Mutating an antibody Fv against a SWIM-type domain

The target is a SWIM-type domain-containing protein from a Thermoprotei archaeon: MCNLDKAFQKFEECMIKKGKSLSFIKRCRKRLRDVVKVKENMWIVKGRPSLGDWYSAYIVVYIEEKKRYMCSCQSPERAFSGKRRKELCSHVGAVILYNMVHRNEHAY

The starting Fv (chains numbered sequentially; H: marks heavy, L: light, and target residues go unprefixed): VH: QVQLVQSGAEVKKPGSSVKVSCKASGGIFNNYNFGWVRQAPGQGLEWMGVIIPMFRATDYPQRFQGRVTITADESTATAYMELRSLRSDDTAVYYCARWLTPMRPGEYHFYWGQGTLVTVSS VL: DIQMTQSPSSLSASVGDRVTITCRASDMVGSSLNWYQHKPGEAPKLLIYSASNLQTGVPSRFSGSGSGTDFTLTINNLQPEDFATYYCQQHLLVTISFGGGTKVEIK

Modelled complex:
């Protein structure tokens, strides 16, 4: 636990460069304790109604061949309401932050 | 109206493999996780693993890692479980189950298939 | 993998009895614990979800308690249809394990 603030600062800088708002960054920080690592490249993010979550749990995966994260709230097959996939939701943001805190840093 | 219909009973020899199918009706296939549970005679329920068809991602308990493969085919709305290197103690009823990939509060139960008896004997 | 230890493995009881079944997790599961009833020839039936919540359609004589690692299923006023095997299950979306089961038999 050398420096938790260092991980948060790095995350904030990365997200701002990606065009994410401070509000988005704050939501990701609030979700950090809700992230559960299942195995390499797979996490569960517990849902929070106070952050707008309809579901009680979300699955986040990292797809090695595509070099990107996906979340069950963003269906690759349009299974959810037919809305197209969103890049980088706050569930994924929370997983990225979780990985920075636990020194499991990989490409984003 | 949700139904999971599994393939019929099988008799297998030790060292062979078995592939049980689980055809789902009702709902959008990729909105669900599919899991497999078995029960040997006189034994309890044993978790075998899950597939998340939305991501083509799987997770298996360590005792089955390397021996089980769970797959899914959206075009036929069917999940599969293959168990390799069969032993006599793999004789059991094998159940598929499904539940929503993102879960709503209060939706924690499996919807179960009817079960498939697999008998492993010489 | 989280191991779930149930006790007792079996018990004998009479109609009208109060029975108590315990489940211990090898690691913290919070309240992500369900109780199932299983009868031969039928699919398992969910009784209790999230440690203490009664599933719709399940009689109120069933109750669950506990959090963290230690959990209890209680059946008050045991009925003829309650003779079955009962399982605890840890269930957080795709993280799943079952206890060894408790068979409740007629005395």
């Amino acid at each position: 636990m050398c420096n938790l603030d260092k991980a948060f600062q790095k995350f904030e800088e990365c997200m701002i460069k990606k065009g994410k708002s401070l509000s988005f960054i704050k939501r990701c920080r609030k979700r950090l304790r809700d992230v559960v690592k299942v195995k390499e490249n797979m996490w569960i993010v517990k849902g929070r109604p106070s952050l707008g979550d309809w579901y009680s749990a979300y699955i986040v995966v990292y797809i090695e061949e595509k070099k990107r994260y996906m979340c069950s709230c963003q269906s690759p097959e349009r299974a959810f309401s037919g809305k197209r996939r969103k890049e980088l939701c706050s569930h994924v943001g929370a997983v990225i932050l979780y990985n920075m805190v636990h020194r499991n840093e990989h490409a984003y | 109206q949700v139904q999971l219909v599994q393939s019929g009973a099988e008799v297998k020899k030790p060292g062979s493999s078995v592939k049980v199918s689980c055809k789902a009706s009702g709902g959008i296939f990729n909105n669900y996780n599919f899991g497999w549970v078995r029960q040997a005679p006189g034994q309890g329920l044993e978790w075998m693993g899950v597939i998340i068809p939305m991501f083509r991602a799987t997770d298996y308990p360590q005792r089955f890692q390397g021996r089980v493969t769970i797959t899914a085919d959206e075009s036929t709305a069917t999940a599969y479980m293959e168990l390799r290197s069969l032993r006599s103690d793999d004789t059991a009823v094998y159940y598929c189950a499904r539940w929503l990939t993102p879960m709503r509060p209060g939706e924690y139960h499996f919807y179960w298939g009817q079960g498939t008896l697999v008998t492993v004997s010489s | 993998d989280i191991q779930m230890t149930q006790s007792p493995s079996s018990l004998s009881a009479s109609v009208g009895d109060r029975v108590t079944i315990t489940c211990r997790a090898s690691d913290m599961v919070g309240s992500s614990l369900n109780w199932y009833q299983h009868k031969p020839g039928e699919a398992p039936k969910l009784l209790i979800y999230s440690a203490s919540n009664l599933q719709t359609g399940v009689p109120s004589r069933f109750s669950g308690s506990g959090s963290g690692t230690d959990f209890t299923l209680t059946i008050n006023n045991l009925q003829p249809e309650d003779f079955a095997t009962y399982y605890c299950q840890q269930h957080l979306l795709v993280t799943i394990s079952f206890g060894g089961g408790t068979k409740v038999e007629i005395k």

All structures and binding effects here are computed, not measured, and may be mistaken.

Q: Will the target be bound less tightly after H:M54Y, L:L92F and L:V94M?

A: Yes, far less tightly in the prediction, so the starting design remains the incumbent, or best so far. H:M54 lies against S72 and S75, L:L92 against V36, I44 and K46, and L:V94 against V38 and I44. Larger side chains may crowd these sites, but the variant has no reliable pose to inspect.

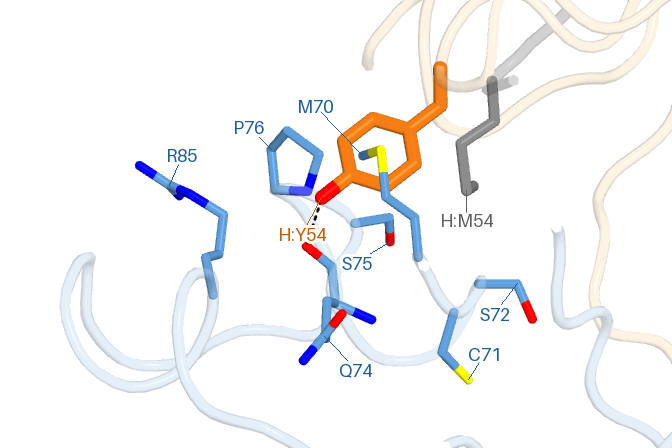
H:M54Y near S72 and S75, with the old side chain gray, the new one orange and target residues blue. Each close-up shows one of several predicted models, with close polar atoms joined by dashes; the text counts only contacts that most of the models share.

Q: Could you check whether H:A57M, H:T101W and H:M103P give the target a stronger partner than the incumbent?

A: No, a much weaker one is predicted, with its placement uncertain. Originally H:A57 grazes M42, H:T101 rests on I59, and the H:M103 backbone hydrogen-bonds to S56. Proline lacks an amide hydrogen and might disrupt that pairing, though the added bulk elsewhere is also suspect.

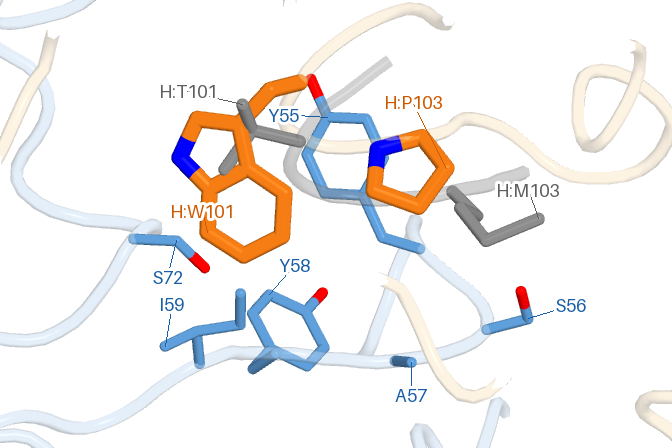
H:T101W and H:M103P near S56 and I59.

Q: Would the H:D59L, H:R104F variant be a stronger or weaker candidate for binding?

A: Far weaker, the prediction suggests. H:D59 brushes V38 and K39, and H:R104 leans on Y55. Both charges give way to hydrophobic groups, and without a dependable pose neither mutation can be singled out.

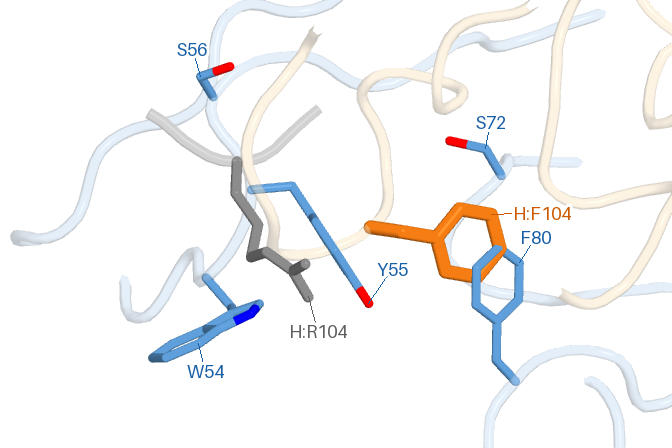
H:R104F near W54 and Y55, overlaid on the earlier pose.

Q: Is the interaction likely to be reinforced by H:N31S, H:F55I and H:A57G?

A: No, it is predicted to be badly undermined, and no clear pose emerges. H:N31 and H:A57 make little contact, whereas H:F55 covers I59, V61, M70, C71 and S72. Isoleucine probably cannot span this largely hydrophobic patch as the ring does.

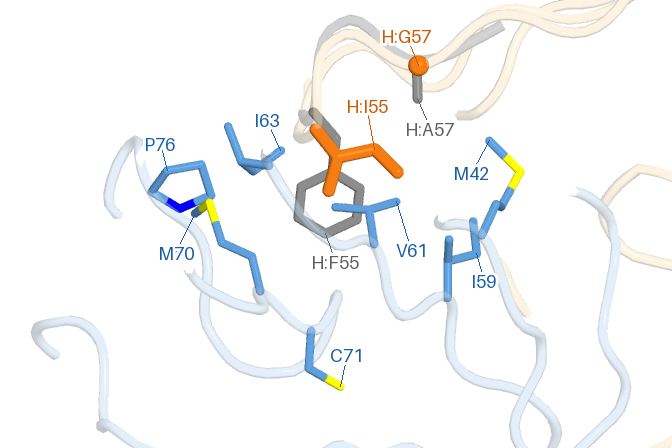
H:F55I and H:A57G near M42, V61 and M70, overlaid on the earlier pose.

Q: With H:P102F, L:L92F and L:L93R, does the binder become less sticky toward the target?

A: Yes, much less sticky as modelled, with no settled placement. H:P102 sits on Y55, both leucines meet I44, and L:L93 also reaches A57, Y58 and I59. Burying arginine there could be costly, as could either new ring.

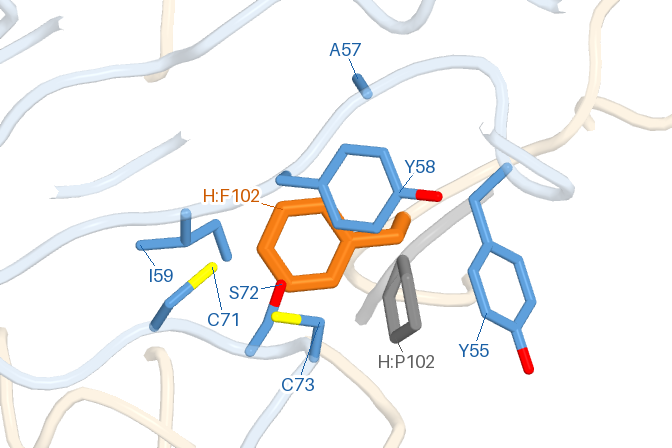
H:P102F near Y55 and S72, overlaid on the earlier pose.

Q: Will the target be held less tightly after H:F55E, H:A57S and H:R104Y?

A: Yes, predicted binding drops steeply and the pose is unreliable. Glutamate seems ill suited to replace a ring nestled against I59, V61 and M70, although the mutations beside M42 and Y55 may contribute.

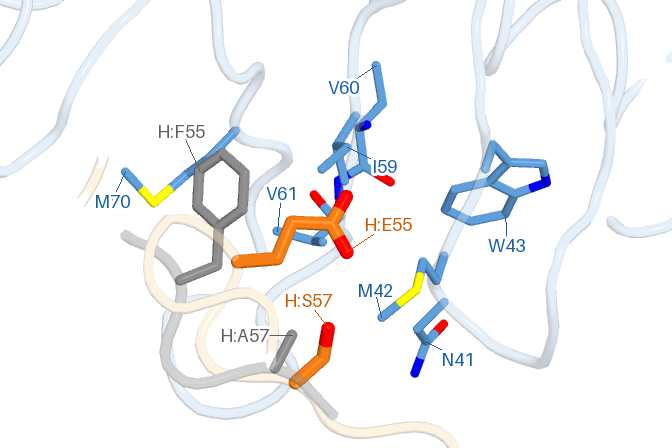
H:F55E and H:A57S near M42, I59 and V61, overlaid on the earlier pose.

Q: Could you check whether H:D59E and L:L93F give the target a stronger partner?

A: No, a weaker one is predicted. The longer H:E59 forms a salt bridge with K39. However, L:F93 keeps I44 and I59 while losing A57 and Y58, and L:L92 leaves K46. Poorer light-chain fit apparently outweighs the new charge pair.

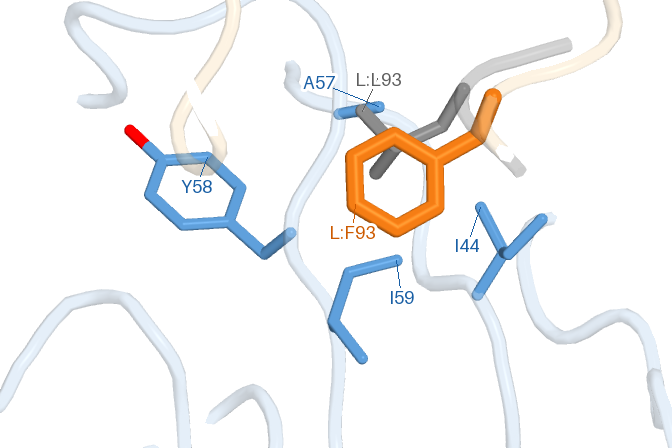
L:L93F among I44, A57, Y58 and I59.

Q: Would H:N31Q with L:L93R make a stronger or weaker candidate?

A: Much weaker, by prediction, and without a trustworthy pose. H:N31 has no lasting contact, so the likelier cause is trading leucine for a charge against the nonpolar I44 and I59.

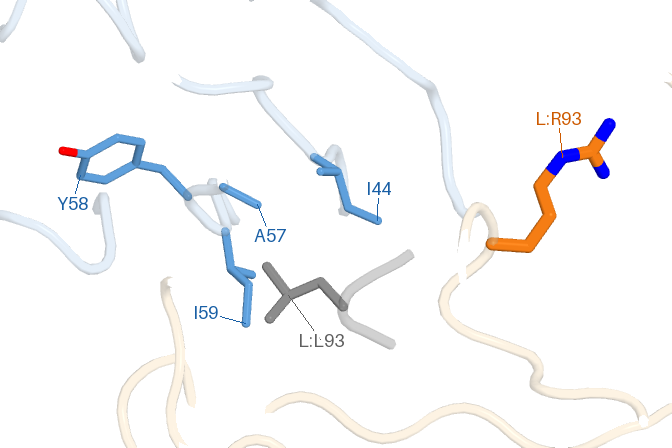
L:L93R near I44 and I59, overlaid on the earlier pose.

Q: Are H:I28D and L:L92Y likely to reinforce the interaction?

A: No, it is expected to be severely undermined, with the pose unresolved. H:I28 does not engage the target, which points toward L:L92. Its site on V36, I44 and K46 may not accept a ring, consistent with the trials containing L:L92F.

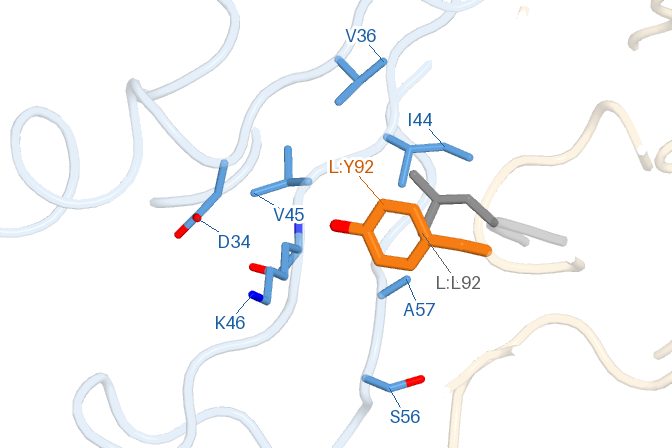
L:L92Y beside V36, I44 and K46.

Q: Please tell me: do H:N31K, H:F55I and L:V94L make the binder less sticky?

A: Yes, far less sticky in the model, which finds no convincing pose. Losing the ring over V61 and M70 is again a plausible cause, though enlarging L:V94 against V38 and I44 could also hurt.

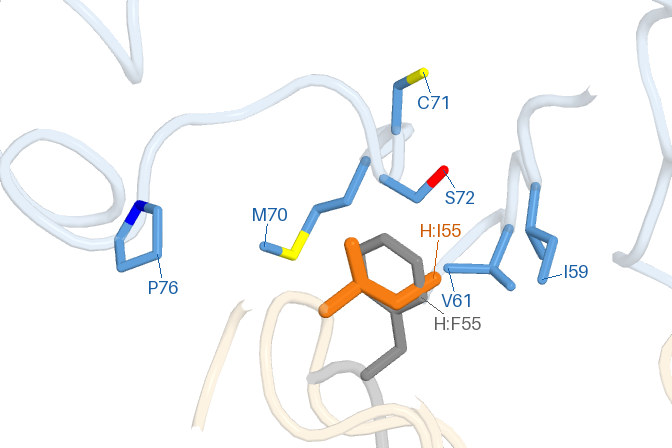
H:F55I beside I59, V61 and M70.

Q: Will the target be bound less tightly after H:I28P, H:N33G and H:P102R?

A: No, about equally tightly by prediction, and the incumbent stays. H:R102 keeps the Y55 contact, hydrogen-bonds to Y55 and S75, and pairs with acidic E77, while H:P28 and H:G33 make no steady contact. Losses may offset the gains: H:I52 leaves M42, H:M54 leaves S72, and H:M103 gives up some of its bonding to S56.

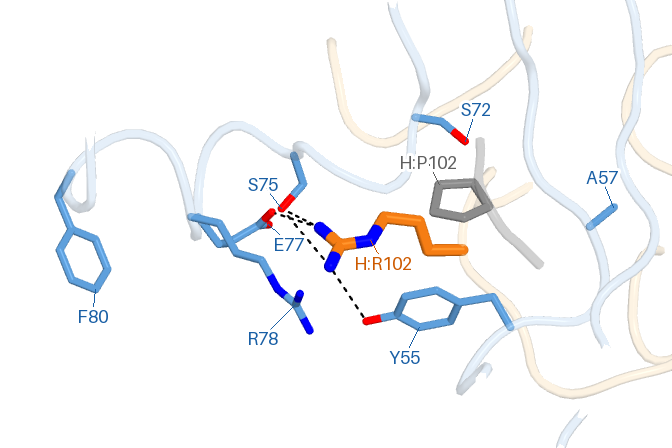
H:P102R with Y55, S75 and E77.

Q: Could you check whether H:N33E, H:I52R and H:F55I make a stronger partner than the incumbent?

A: No, a far weaker one is computed, with no credible pose. H:N33 skims I59, and H:I52 presses on M42 and I59. Adding charges while removing the H:F55 ring probably spoils the match to this hydrophobic surface.

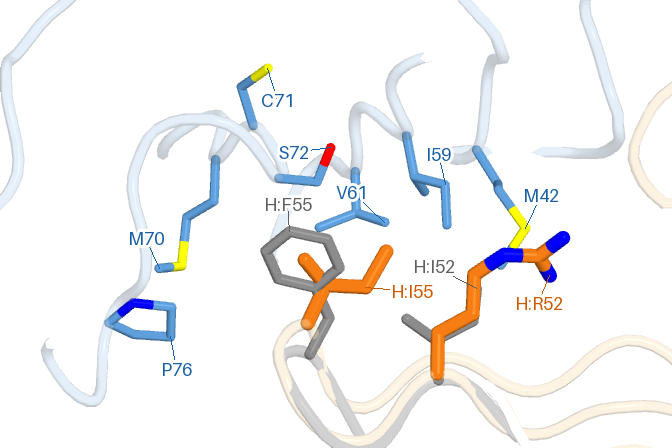
H:F55I and H:I52R near M42, I59 and V61, overlaid on the earlier pose.

Q: Would the H:I52V, H:D59R, H:Y108F variant be a stronger or weaker candidate?

A: Far weaker, the model suggests, and it cannot be placed reliably. H:I52V trims a side chain touching M42 and I59, and H:Y108F removes a hydroxyl from one grazing S56. H:D59R reverses a charge beside K39, so repulsion is possible but unproven.

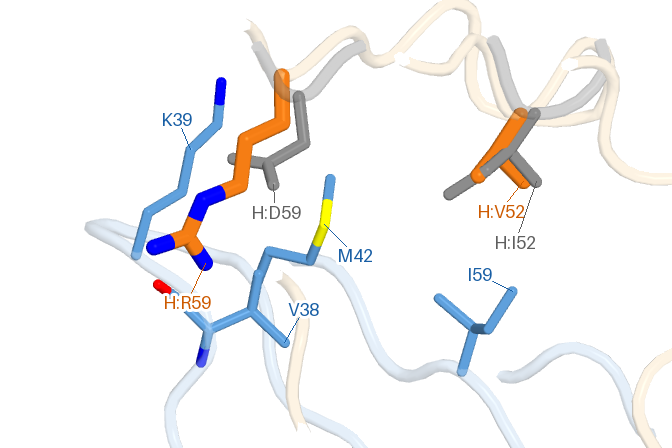
H:I52V and H:D59R near K39, M42 and I59, overlaid on the earlier pose.

Q: Is the interaction likely to be reinforced by H:L100K and L:T95L?

A: Yes, reinforcement is predicted, and both mutations enter the incumbent. Where L:T95 only brushes V38 and I44, the longer, nonpolar leucine settles against them, and H:D59 now rests on V38. H:100 makes no steady contact either way, so better hydrophobic coverage is the likelier explanation, though it is not tested alone.

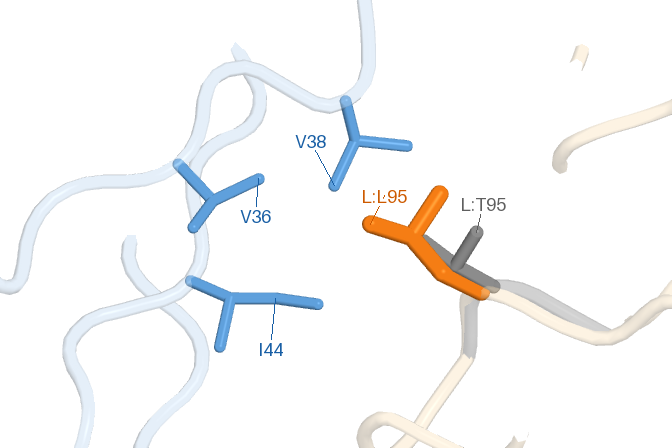
L:T95L with V36, V38 and I44.

Q: With H:N30R, H:P53T and H:P102N, does the binder become less sticky?

A: No, it is predicted to become stickier, and all three carry forward. H:R30 reaches P76 from a previously unengaged position, H:N102 keeps proline's contact with Y55, and H:T53 stays off the target. L:V94 also gains I59. Replacing the prolines may let the loops settle differently, but the credit cannot be divided.

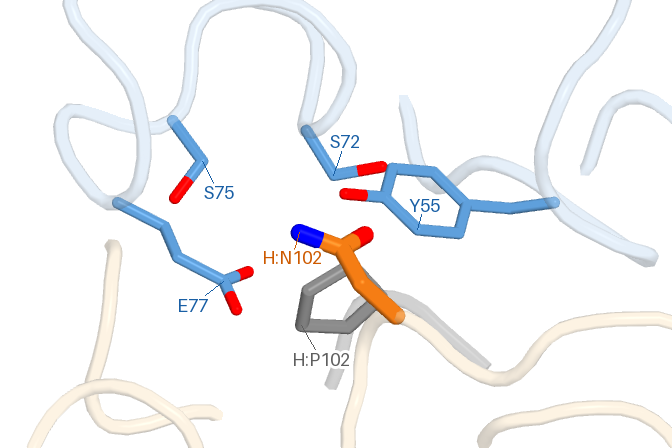
H:P102N near Y55, S72 and S75.

Q: Will the target be bound less tightly after H:T53P, H:T101V and H:N102I?

A: Yes, less tightly as modelled, so the incumbent stands. H:V101 remains as marginal as threonine, while H:I102 touches S72 and R78 as well as Y55. Meanwhile H:M54 loses S72, H:P105 loses S56 and L:V94 loses I59, which may outweigh the local gain.

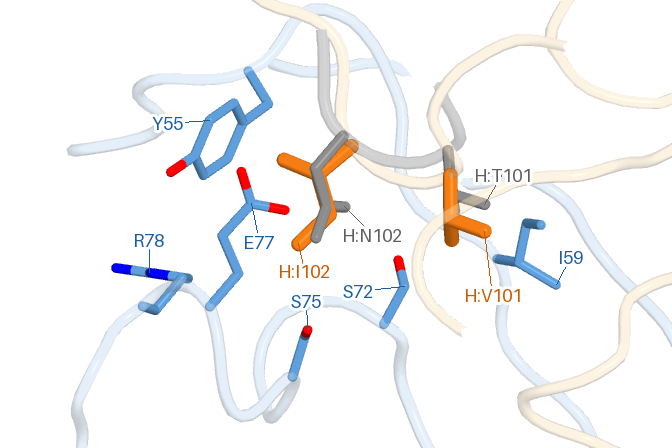
H:N102I and H:T101V near Y55, I59, S72 and R78.

Q: Could you check whether H:I52V, H:M103Q and L:G30D give the target a stronger partner?

A: Yes, a stronger one is predicted, and it becomes the incumbent. L:D30 forms a salt bridge with K46 where glycine has no steady contact. H:52 switches from M42 to I59, so valine is acceptable in this setting. H:Q103 preserves the bonds to S56, which depend on its backbone. Nearby, H:N102 gains a hydrogen bond to S72 and H:R104 to the W54 backbone, although H:P105 leaves S56. The added polar contacts plausibly help together.

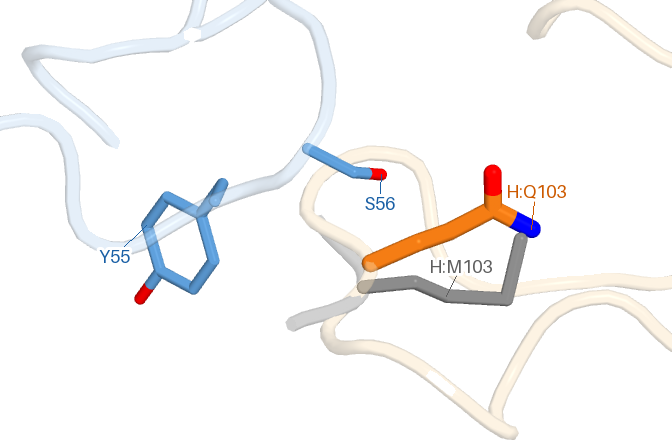
H:M103Q beside Y55 and S56.

Q: Would the H:K100R, H:N102D, H:R104W variant be a stronger or weaker candidate?

A: Far weaker, by prediction, and the incumbent is kept. The pose shifts, with H:W104 lying on V36, I44 and K46 instead of W54 and Y55. H:D102 trades hydrogen bonds to S72 and S75 for backbone bonds to S56 and A57 and a salt bridge with R78. H:Q103 loses its pairing with S56, and H:R100 the faint contact with E77. The new contacts apparently cannot replace the old arrangement.

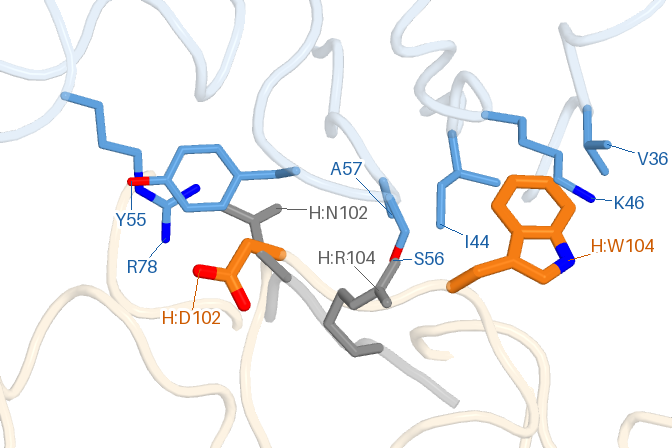
H:R104W and H:N102D near I44, Y55, S56 and R78, with the old binder overlaid on the new pose.

The best design adds H:N30R, H:I52V, H:P53T, H:L100K, H:P102N, H:M103Q, L:G30D and L:T95L to the start and is predicted to bind far better, in a confidently modelled pose: VH: QVQLVQSGAEVKKPGSSVKVSCKASGGIFRNYNFGWVRQAPGQGLEWMGVIVTMFRATDYPQRFQGRVTITADESTATAYMELRSLRSDDTAVYYCARWKTNQRPGEYHFYWGQGTLVTVSS VL: DIQMTQSPSSLSASVGDRVTITCRASDMVDSSLNWYQHKPGEAPKLLIYSASNLQTGVPSRFSGSGSGTDFTLTINNLQPEDFATYYCQQHLLVLISFGGGTKVEIK

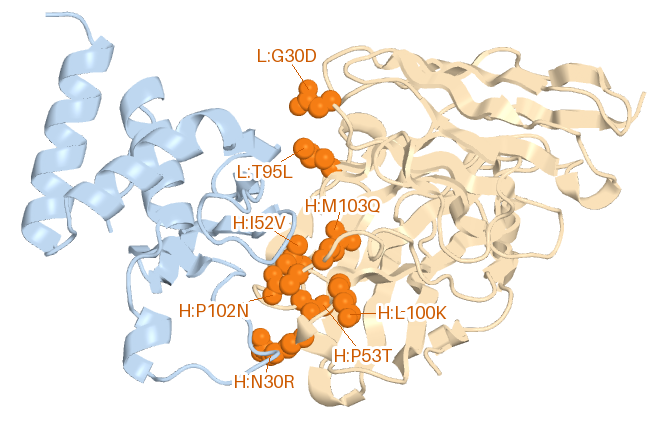
The final complex, with the target pale blue, the binder pale orange and mutated side chains as orange spheres.

The predictions favor close hydrophobic cover of the target's strands. That means phenylalanine at H:55 over I59, V61 and M70, a branched aliphatic residue at H:52, and L:L92, L:L93, L:V94 and L:L95 across the surface formed by V38, I44 and I59.

Around this core they favor polar partners: asparagine at H:102 for S72 and S75, an H:103 backbone free to pair with S56, arginine at H:104 for W54 and Y55, and aspartate at L:30 for K46.

They disfavor replacing H:F55, putting rings at L:92, L:93 or H:104, arginine at L:93 or H:52, and proline at H:103. Every trial combines mutations, so these preferences are inferences. A new salt bridge alone promises little, since such bridges appear in variants predicted to be better, equivalent and worse, and the surrounding fit seems to decide which.